Designing a minibinder against a Roadblock/LAMTOR2 protein

This site on a bacterial Roadblock/LAMTOR2 domain-containing protein mixes hydrophobic side chains with many carboxylates. A binder has to cover the former without stripping water from the latter and leaving them unpartnered. The starting design is an arginine-rich, three-helix minibinder of 73 residues. All structures and binding outcomes here are computed, and none has been tested by experiment.

Target sequence: MMEKIEELLNQLIRKVPQIRAAAVVNTEGIVISSVLEGDISEENFGAMSAALLGLGDSVLSEVKGGKLSEIYVKGIDKMILLSKISKDHLLSLSISSDAPLGLLLVEVRKTAKLISSVLVEIEKSQPAVDISDLLGGDTSIIEGLSFKDLLEE

Starting binder: MKISFRQLIRLARKVFRIIRRYKRRRRAGARPSPAARRRFELAVRFMEGVLPELIRMEGYSREFRTMGRLIRA

In silico complex, binder last:
Amino acid sequence: MMEKIEELLNQLIRKVPQIRAAAVVNTEGIVISSVLEGDISEENFGAMSAALLGLGDSVLSEVKGGKLSEIYVKGIDKMILLSKISKDHLLSLSISSDAPLGLLLVEVRKTAKLISSVLVEIEKSQPAVDISDLLGGDTSIIEGLSFKDLLEE
Amino acid sequence: MKISFRQLIRLARKVFRIIRRYKRRRRAGARPSPAARRRFELAVRFMEGVLPELIRMEGYSREFRTMGRLIRA
Repeated sequence: MMEKIEELLNQLIRKVPQIRAAAVVNTEGIVISSVLEGDISEENFGAMSAALLGLGDSVLSEVKGGKLSEIYVKGIDKMILLSKISKDHLLSLSISSDAPLGLLLVEVRKTAKLISSVLVEIEKSQPAVDISDLLGGDTSIIEGLSFKDLLEE
Repeated sequence: MKISFRQLIRLARKVFRIIRRYKRRRRAGARPSPAARRRFELAVRFMEGVLPELIRMEGYSREFRTMGRLIRA
């Protein structure tokens, strides 16, 4: 299943060769899957992506702009594109500025939908869990961390 | 208590944030309250309990191995 996500990233890069780095990142900045050039730090790329997402969410909340869809950071030579895959994930790209923007956006949106479908399928394939079993029956952890409040967020 | 795997994953991500925030504040020179220290200790114990199961799951292994490494760092 995760091999499918890496293949989807490779397919995107083949369709838009100006893409220099592609990653699926969770909202904490942890990279789930990536195709990165060797000199790019996976951890830094993920962390910067999460920071940009947080700022984008805040800006849109302030101006009542709706749910975040995409963020562009355009430099002279490269641009960064973040595309929301789901509540929990984003597709983060580093792209040469000469990329054909129309093609880029179409292919990025298709790829984000395909990745979302793979992630949903993985999630649905897993059975429910008794969390008390995983914690060795230690209910102090449940109470001390206020799981009810955390799950409601 | 039974929860879905979606709920477990979201909970693990949120508890991980508690650990990261605590460590960031300690590195910045903050002196945590006894309550904050207790919450951090419980968060670490929670992750120790759930990470082995999450790491075994197809599709989540990379993410949760990374979390484990960052918790131990």

Each round makes its swaps on the running best. Swapped residues belong to the binder, and the partners they touch belong to the target.

Round 1. K2R changes a lysine in the N-terminal loop that rests on target Asp130, and L11K replaces a helix 1 leucine lying against Phe147, Leu150 and Leu151. With both swaps, predicted binding only matches the running best, which stays. Arg2 adds a hydrogen bond to the Ala128 backbone. Lys11 gives up Leu151 but pairs with Asp149 and bonds to the backbone of Leu145 and Ser146, so polar gains may offset lost packing.

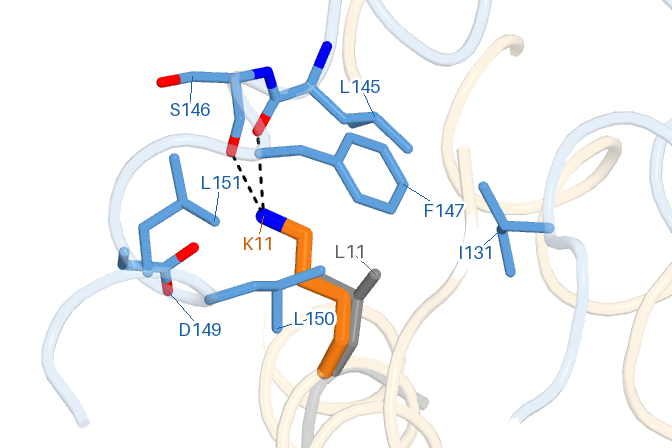
L11K near target Phe147, Asp149, Leu150 and Leu151, with the old side chain gray, the new one orange and the target's residues blue. Here and below, any dashes link polar atoms that lie close in one sampled model; the description keeps to bonds found in a majority of the models.

Round 2. K2M revisits the lysine on target Asp130, while G49R replaces a helix 2 glycine that grazes Leu134 and Leu135. This variant shows better predicted binding and becomes the running best. The methionine spreads across Ala128, Val129 and Asp130, and Arg49 lies against Leu135. Either could help by burying more surface.

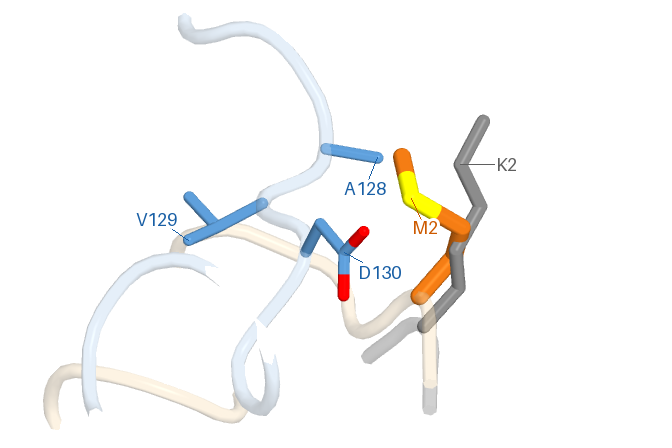
K2M beside target Ala128, Val129 and Asp130.

Round 3. R6K shortens a helix 1 arginine paired with target Glu123. R62Q replaces a helix 3 arginine that touches Ile32, hydrogen-bonds to Ser34 and pairs with Glu42. Once these are made, the binder is expected to grip about as tightly as before, and neither is kept. Lys6 still touches Glu123 and Gln62 hydrogen-bonds to Glu42, suggesting that neither salt bridge is essential.

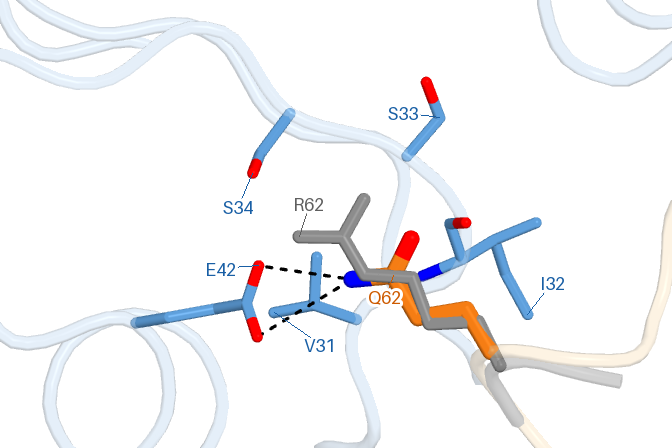
R62Q beside target Ile32, Ser34 and Glu42.

Round 4. G68A adds a methyl group in helix 3, where the glycine has no lasting target contact. The prediction is a tie, so glycine stays. Alanine does not reach the target either, and its greater helix propensity brings no evident benefit.

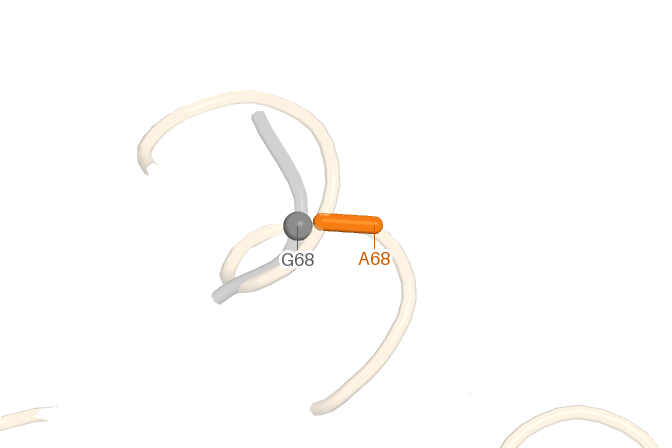
G68A, with no target residue close enough to be drawn.

Round 5. F5R replaces a helix 1 ring resting on target Gln126, and R49A trims the arginine on Leu135. The variant shows poorer predicted binding and is dropped. Both new residues keep those partners, but binder Leu8 loses target Val129 and binder Arg13 loses its bond to His89. Reduced nonpolar cover is a plausible cause, though it cannot be pinned on either swap.

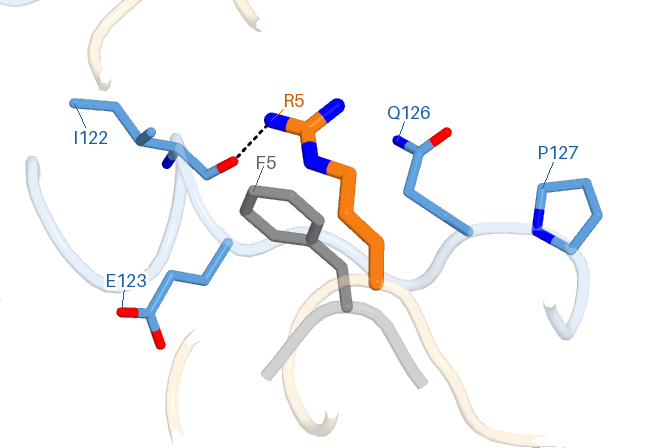
F5R near target Ile122, Glu123, Gln126 and Pro127.

Round 6. R13Y replaces a helix 1 arginine that pairs with target Asp88 and hydrogen-bonds to His89. Once it is made, the binder is predicted to grip more tightly, and it becomes the running best. Tyr13 keeps a hydrogen bond to His89 and settles against Asn26 and Asp88. A rigid ring with a polar tip seems to fill this spot better than a flexible cation, even at the cost of a salt bridge.

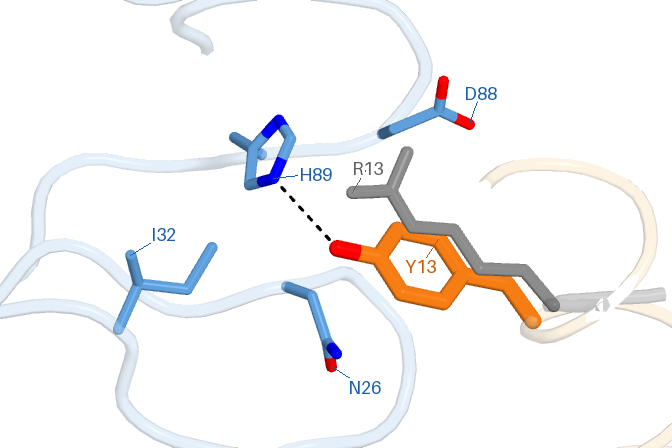
R13Y among target Asn26, Ile32, Asp88 and His89.

Round 7. I18A shortens a helix 1 isoleucine touching target Leu150. E63R reverses the charge of a helix 3 glutamate that hydrogen-bonds to Asn26 and lies on Ile30 and Ile32. With these swaps, the running best remains the better binder in the prediction. Ala18 falls short of the target and Arg63 retains only Ile32, so either loss could be responsible.

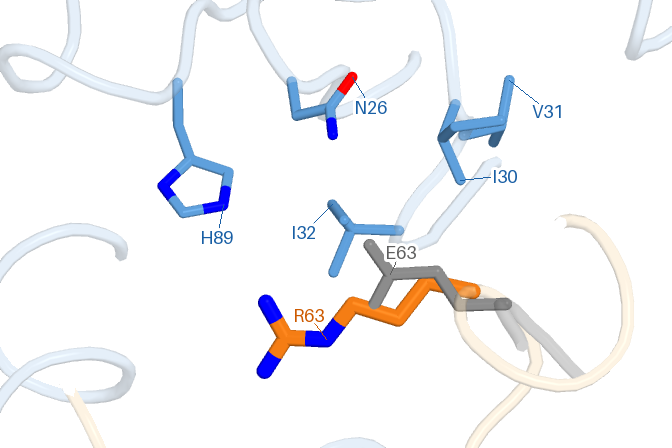
E63R near target Asn26, Ile30, Ile32 and His89.

Round 8. R20S removes a helix 1 arginine that only brushes target Glu28. The variant shows essentially unchanged predicted binding and is not kept. Serine makes no persistent contact, so the arginine probably contributes little despite the nearby acid.

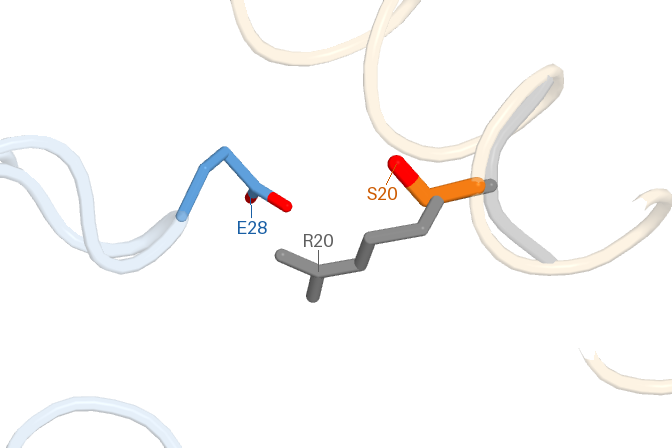
R20S near target Glu28.

Round 9. R62W replaces the arginine paired with target Glu42, and E63L the glutamate on Asn26, Ile30 and Ile32. Once both are made, the modelled grip is looser, and they are discarded. Trp62 merely skims Val31 and Glu42, while Leu63 keeps both isoleucines but cannot bond to Asn26. Extra hydrophobicity apparently fails to repay the lost polar pairings.

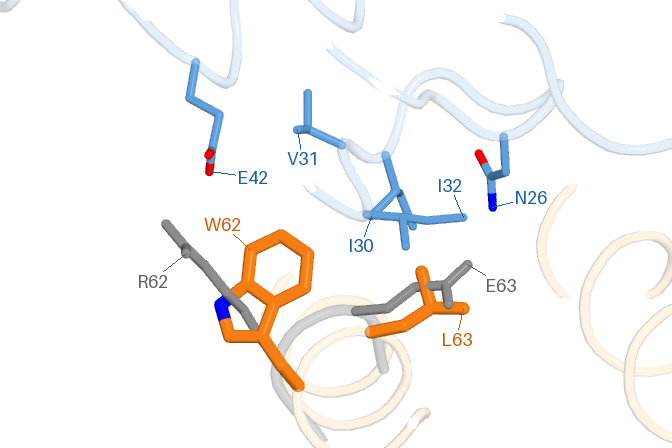
R62W and E63L beside target Asn26, Ile30, Ile32 and Glu42.

Round 10. K14R changes a helix 1 lysine that touches target Leu150 and pairs with Glu153, and F16Y adds a hydroxyl to a ring on Glu28 and Ile30. With this pair, the running best is predicted to be outperformed, and both swaps carry forward. Arg14 keeps Leu150, lies along Glu153 and bonds to its backbone, while Tyr16 has the same partners as before. These modest contact changes do not clearly explain the gain.

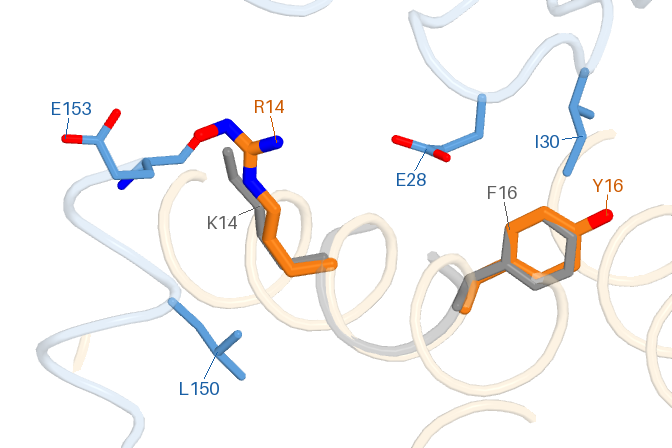
K14R and F16Y with target Glu28, Ile30, Leu150 and Glu153.

Round 11. R39S shortens a helix 2 arginine at the fringe of target Gly144, Leu145 and Leu150, and R62F replaces the partner of Glu42. The variant shows much poorer predicted binding and is dropped. Ser39 hardly reaches Leu145, and Phe62 only grazes Val31 and Ile32. Since glutamine was tolerated at 62, losing a polar partner for Glu42 may matter more than losing charge, although R39S could share the blame.

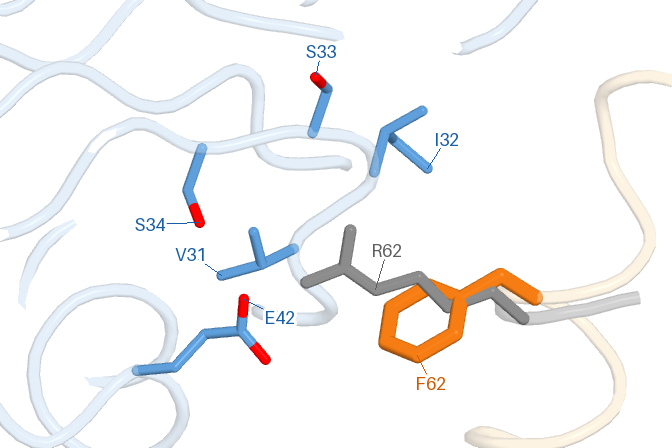
R62F near target Val31, Ile32 and Glu42.

Round 12. I3W enlarges an N-terminal residue that touches target Ile131 and forms a backbone hydrogen bond with Val129. S4E replaces a serine just within reach of Ala128. Once these are made, the expected grip is about the same, and the running best stands. Trp3 keeps its contacts and adds Phe147 and Leu151, while Glu4 finds no stable partner. Binder Met1 loses its packing on Ile131 and its bond to Ser132, perhaps cancelling the gain.

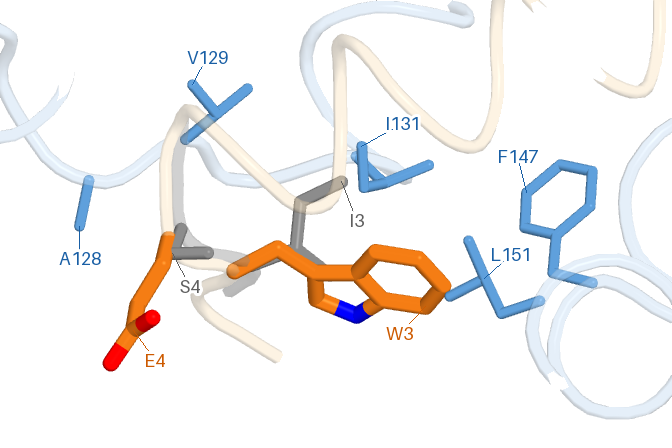
I3W and S4E near target Ala128, Val129, Ile131, Phe147 and Leu151.

Round 13. Q7E puts a charge on a helix 1 residue touching target Leu151, and E53F replaces a helix 2 glutamate lying on Leu134. Together they are predicted to outperform the running best, and both are adopted. Glu7 still touches Leu151, while Phe53 covers Val129 as well as Leu134. A ring in place of a carboxylate on this hydrophobic patch is the likelier cause, though it is not tested alone.

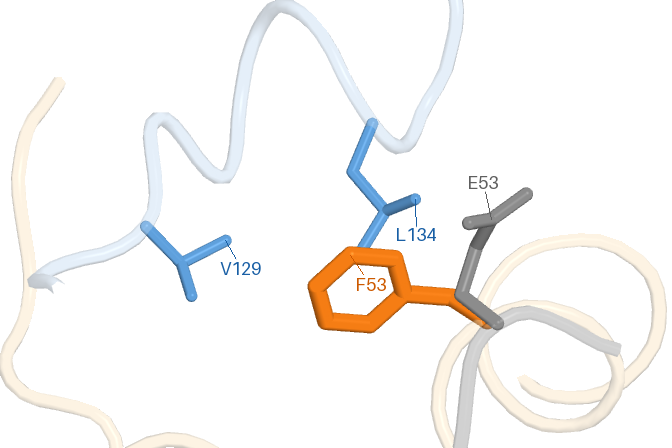
E53F against target Val129 and Leu134.

Round 14. F5N replaces the ring on target Gln126. L42D replaces a helix 2 leucine seated against Ser140, Ile141, Gly144 and Leu145. The variant shows far poorer predicted binding and is discarded. Asn5 gains hydrogen bonds to the backbone of Gln126 and Pro127, but Asp42 retains only Leu145. A carboxylate in this nonpolar seat is probably costly. As in round 5, however, removing Phe5 also coincides with binder Leu8 leaving target Val129.

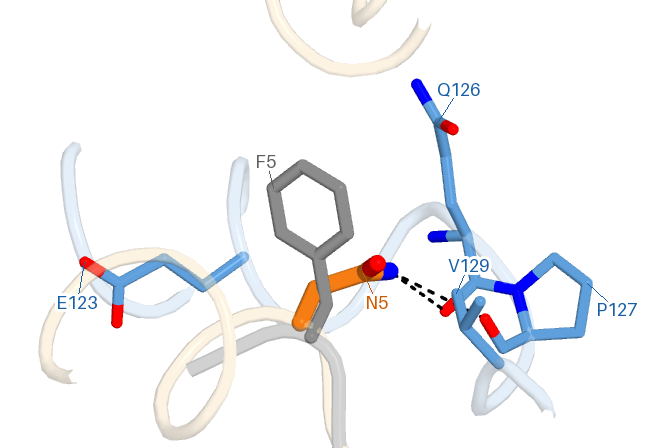
F5N near target Glu123, Gln126, Pro127 and Val129.

Round 15. E63N shortens and neutralizes the glutamate that hydrogen-bonds to target Asn26 and rests on Ile32. Once it is made, the binder is predicted to grip far more loosely, so glutamate stays. Asn63 keeps the hydrogen bond but loses Ile32. The leucine and arginine variants kept Ile32 and lost the bond, so this position may need both, or the negative charge itself.

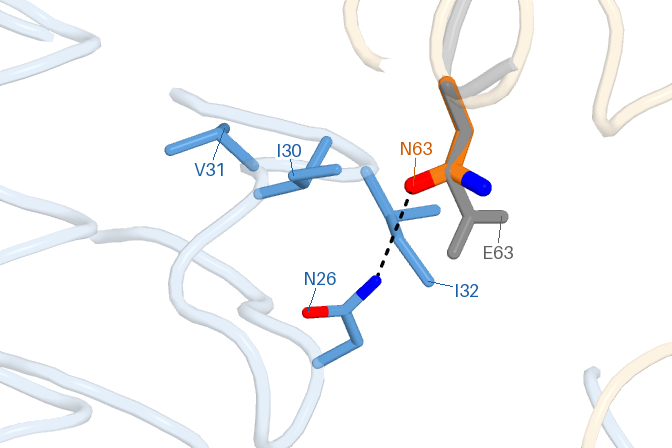
E63N beside target Asn26, Ile30 and Ile32.

Round 16. R10H replaces a helix 1 arginine that touches target Leu151 and pairs with Asp88, but also crowds the positive Lys87. R38M changes a helix 2 residue with no lasting target contact, and L70R replaces a helix 3 leucine on Ile30. With all three, the running best is outperformed in the prediction, and the swaps are kept. His10 touches Lys87 and Leu151 and hydrogen-bonds to Asp88 and the Leu150 backbone. Met38 stays clear of the target, and Arg70 only skirts Glu28, Gly29, Ile30 and Glu43. Relief of repulsion with Lys87 is a reasonable explanation, but no swap is isolated.

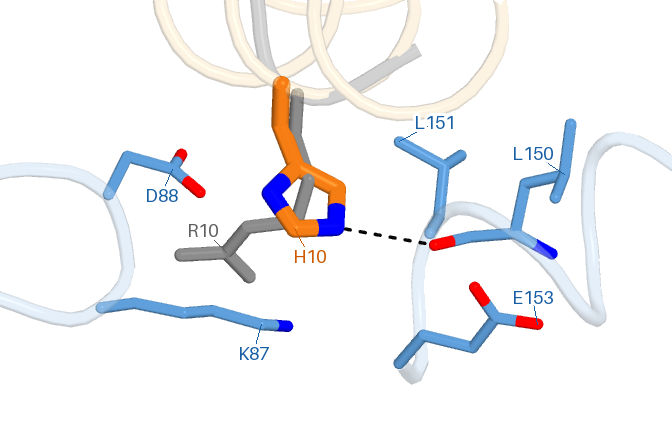
R10H among target Lys87, Asp88, Leu150, Leu151 and Glu153.

The best design overall comes from round 16 and carries K2M, Q7E, R10H, R13Y, K14R, F16Y, R38M, G49R, E53F and L70R. It is predicted to bind far better than the start, with a confidently modelled interface.

Final binder: MMISFRELIHLAYRVYRIIRRYKRRRRAGARPSPAARMRFELAVRFMERVLPFLIRMEGYSREFRTMGRRIRA

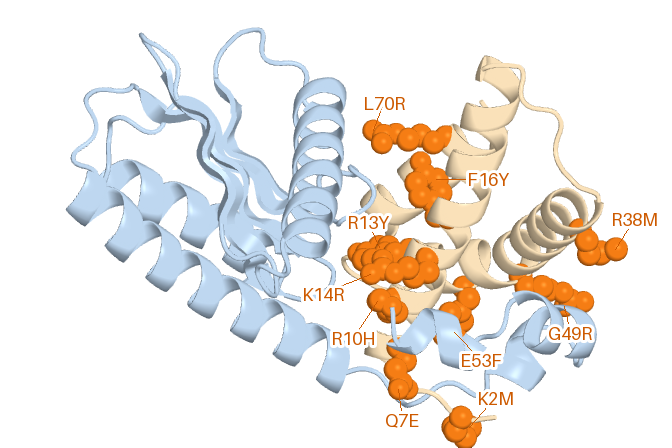
The whole final complex, with the target pale blue, the binder pale orange and the side chains that differ from the start as orange spheres.

The predictions favor nonpolar cover along the target's C-terminal stretch. Binder residues 1 to 3 run along target Ala128 to Ser132, held by backbone hydrogen bonds. Binder Leu8, Leu11, Leu42, Phe46 and Phe53 cover the hydrophobic surface from target Val129 to Leu151, although lysine at 11 appears tolerable.

Around the polar patches, they favor tyrosine at binder position 13 against target His89 and, most clearly, glutamate at 63 against Asn26 and Ile32. Evidence from combined swaps also supports histidine at 10 beside target Lys87 and Asp88, arginine at 14 toward Glu153, and a polar hydrogen-bond donor at 62 for Glu42.

They argue against replacing binder Glu63 and, less cleanly, against aromatics at 62, an acid at 42 or polar replacements for Phe5. Binder positions 20 and 68 seem to offer little.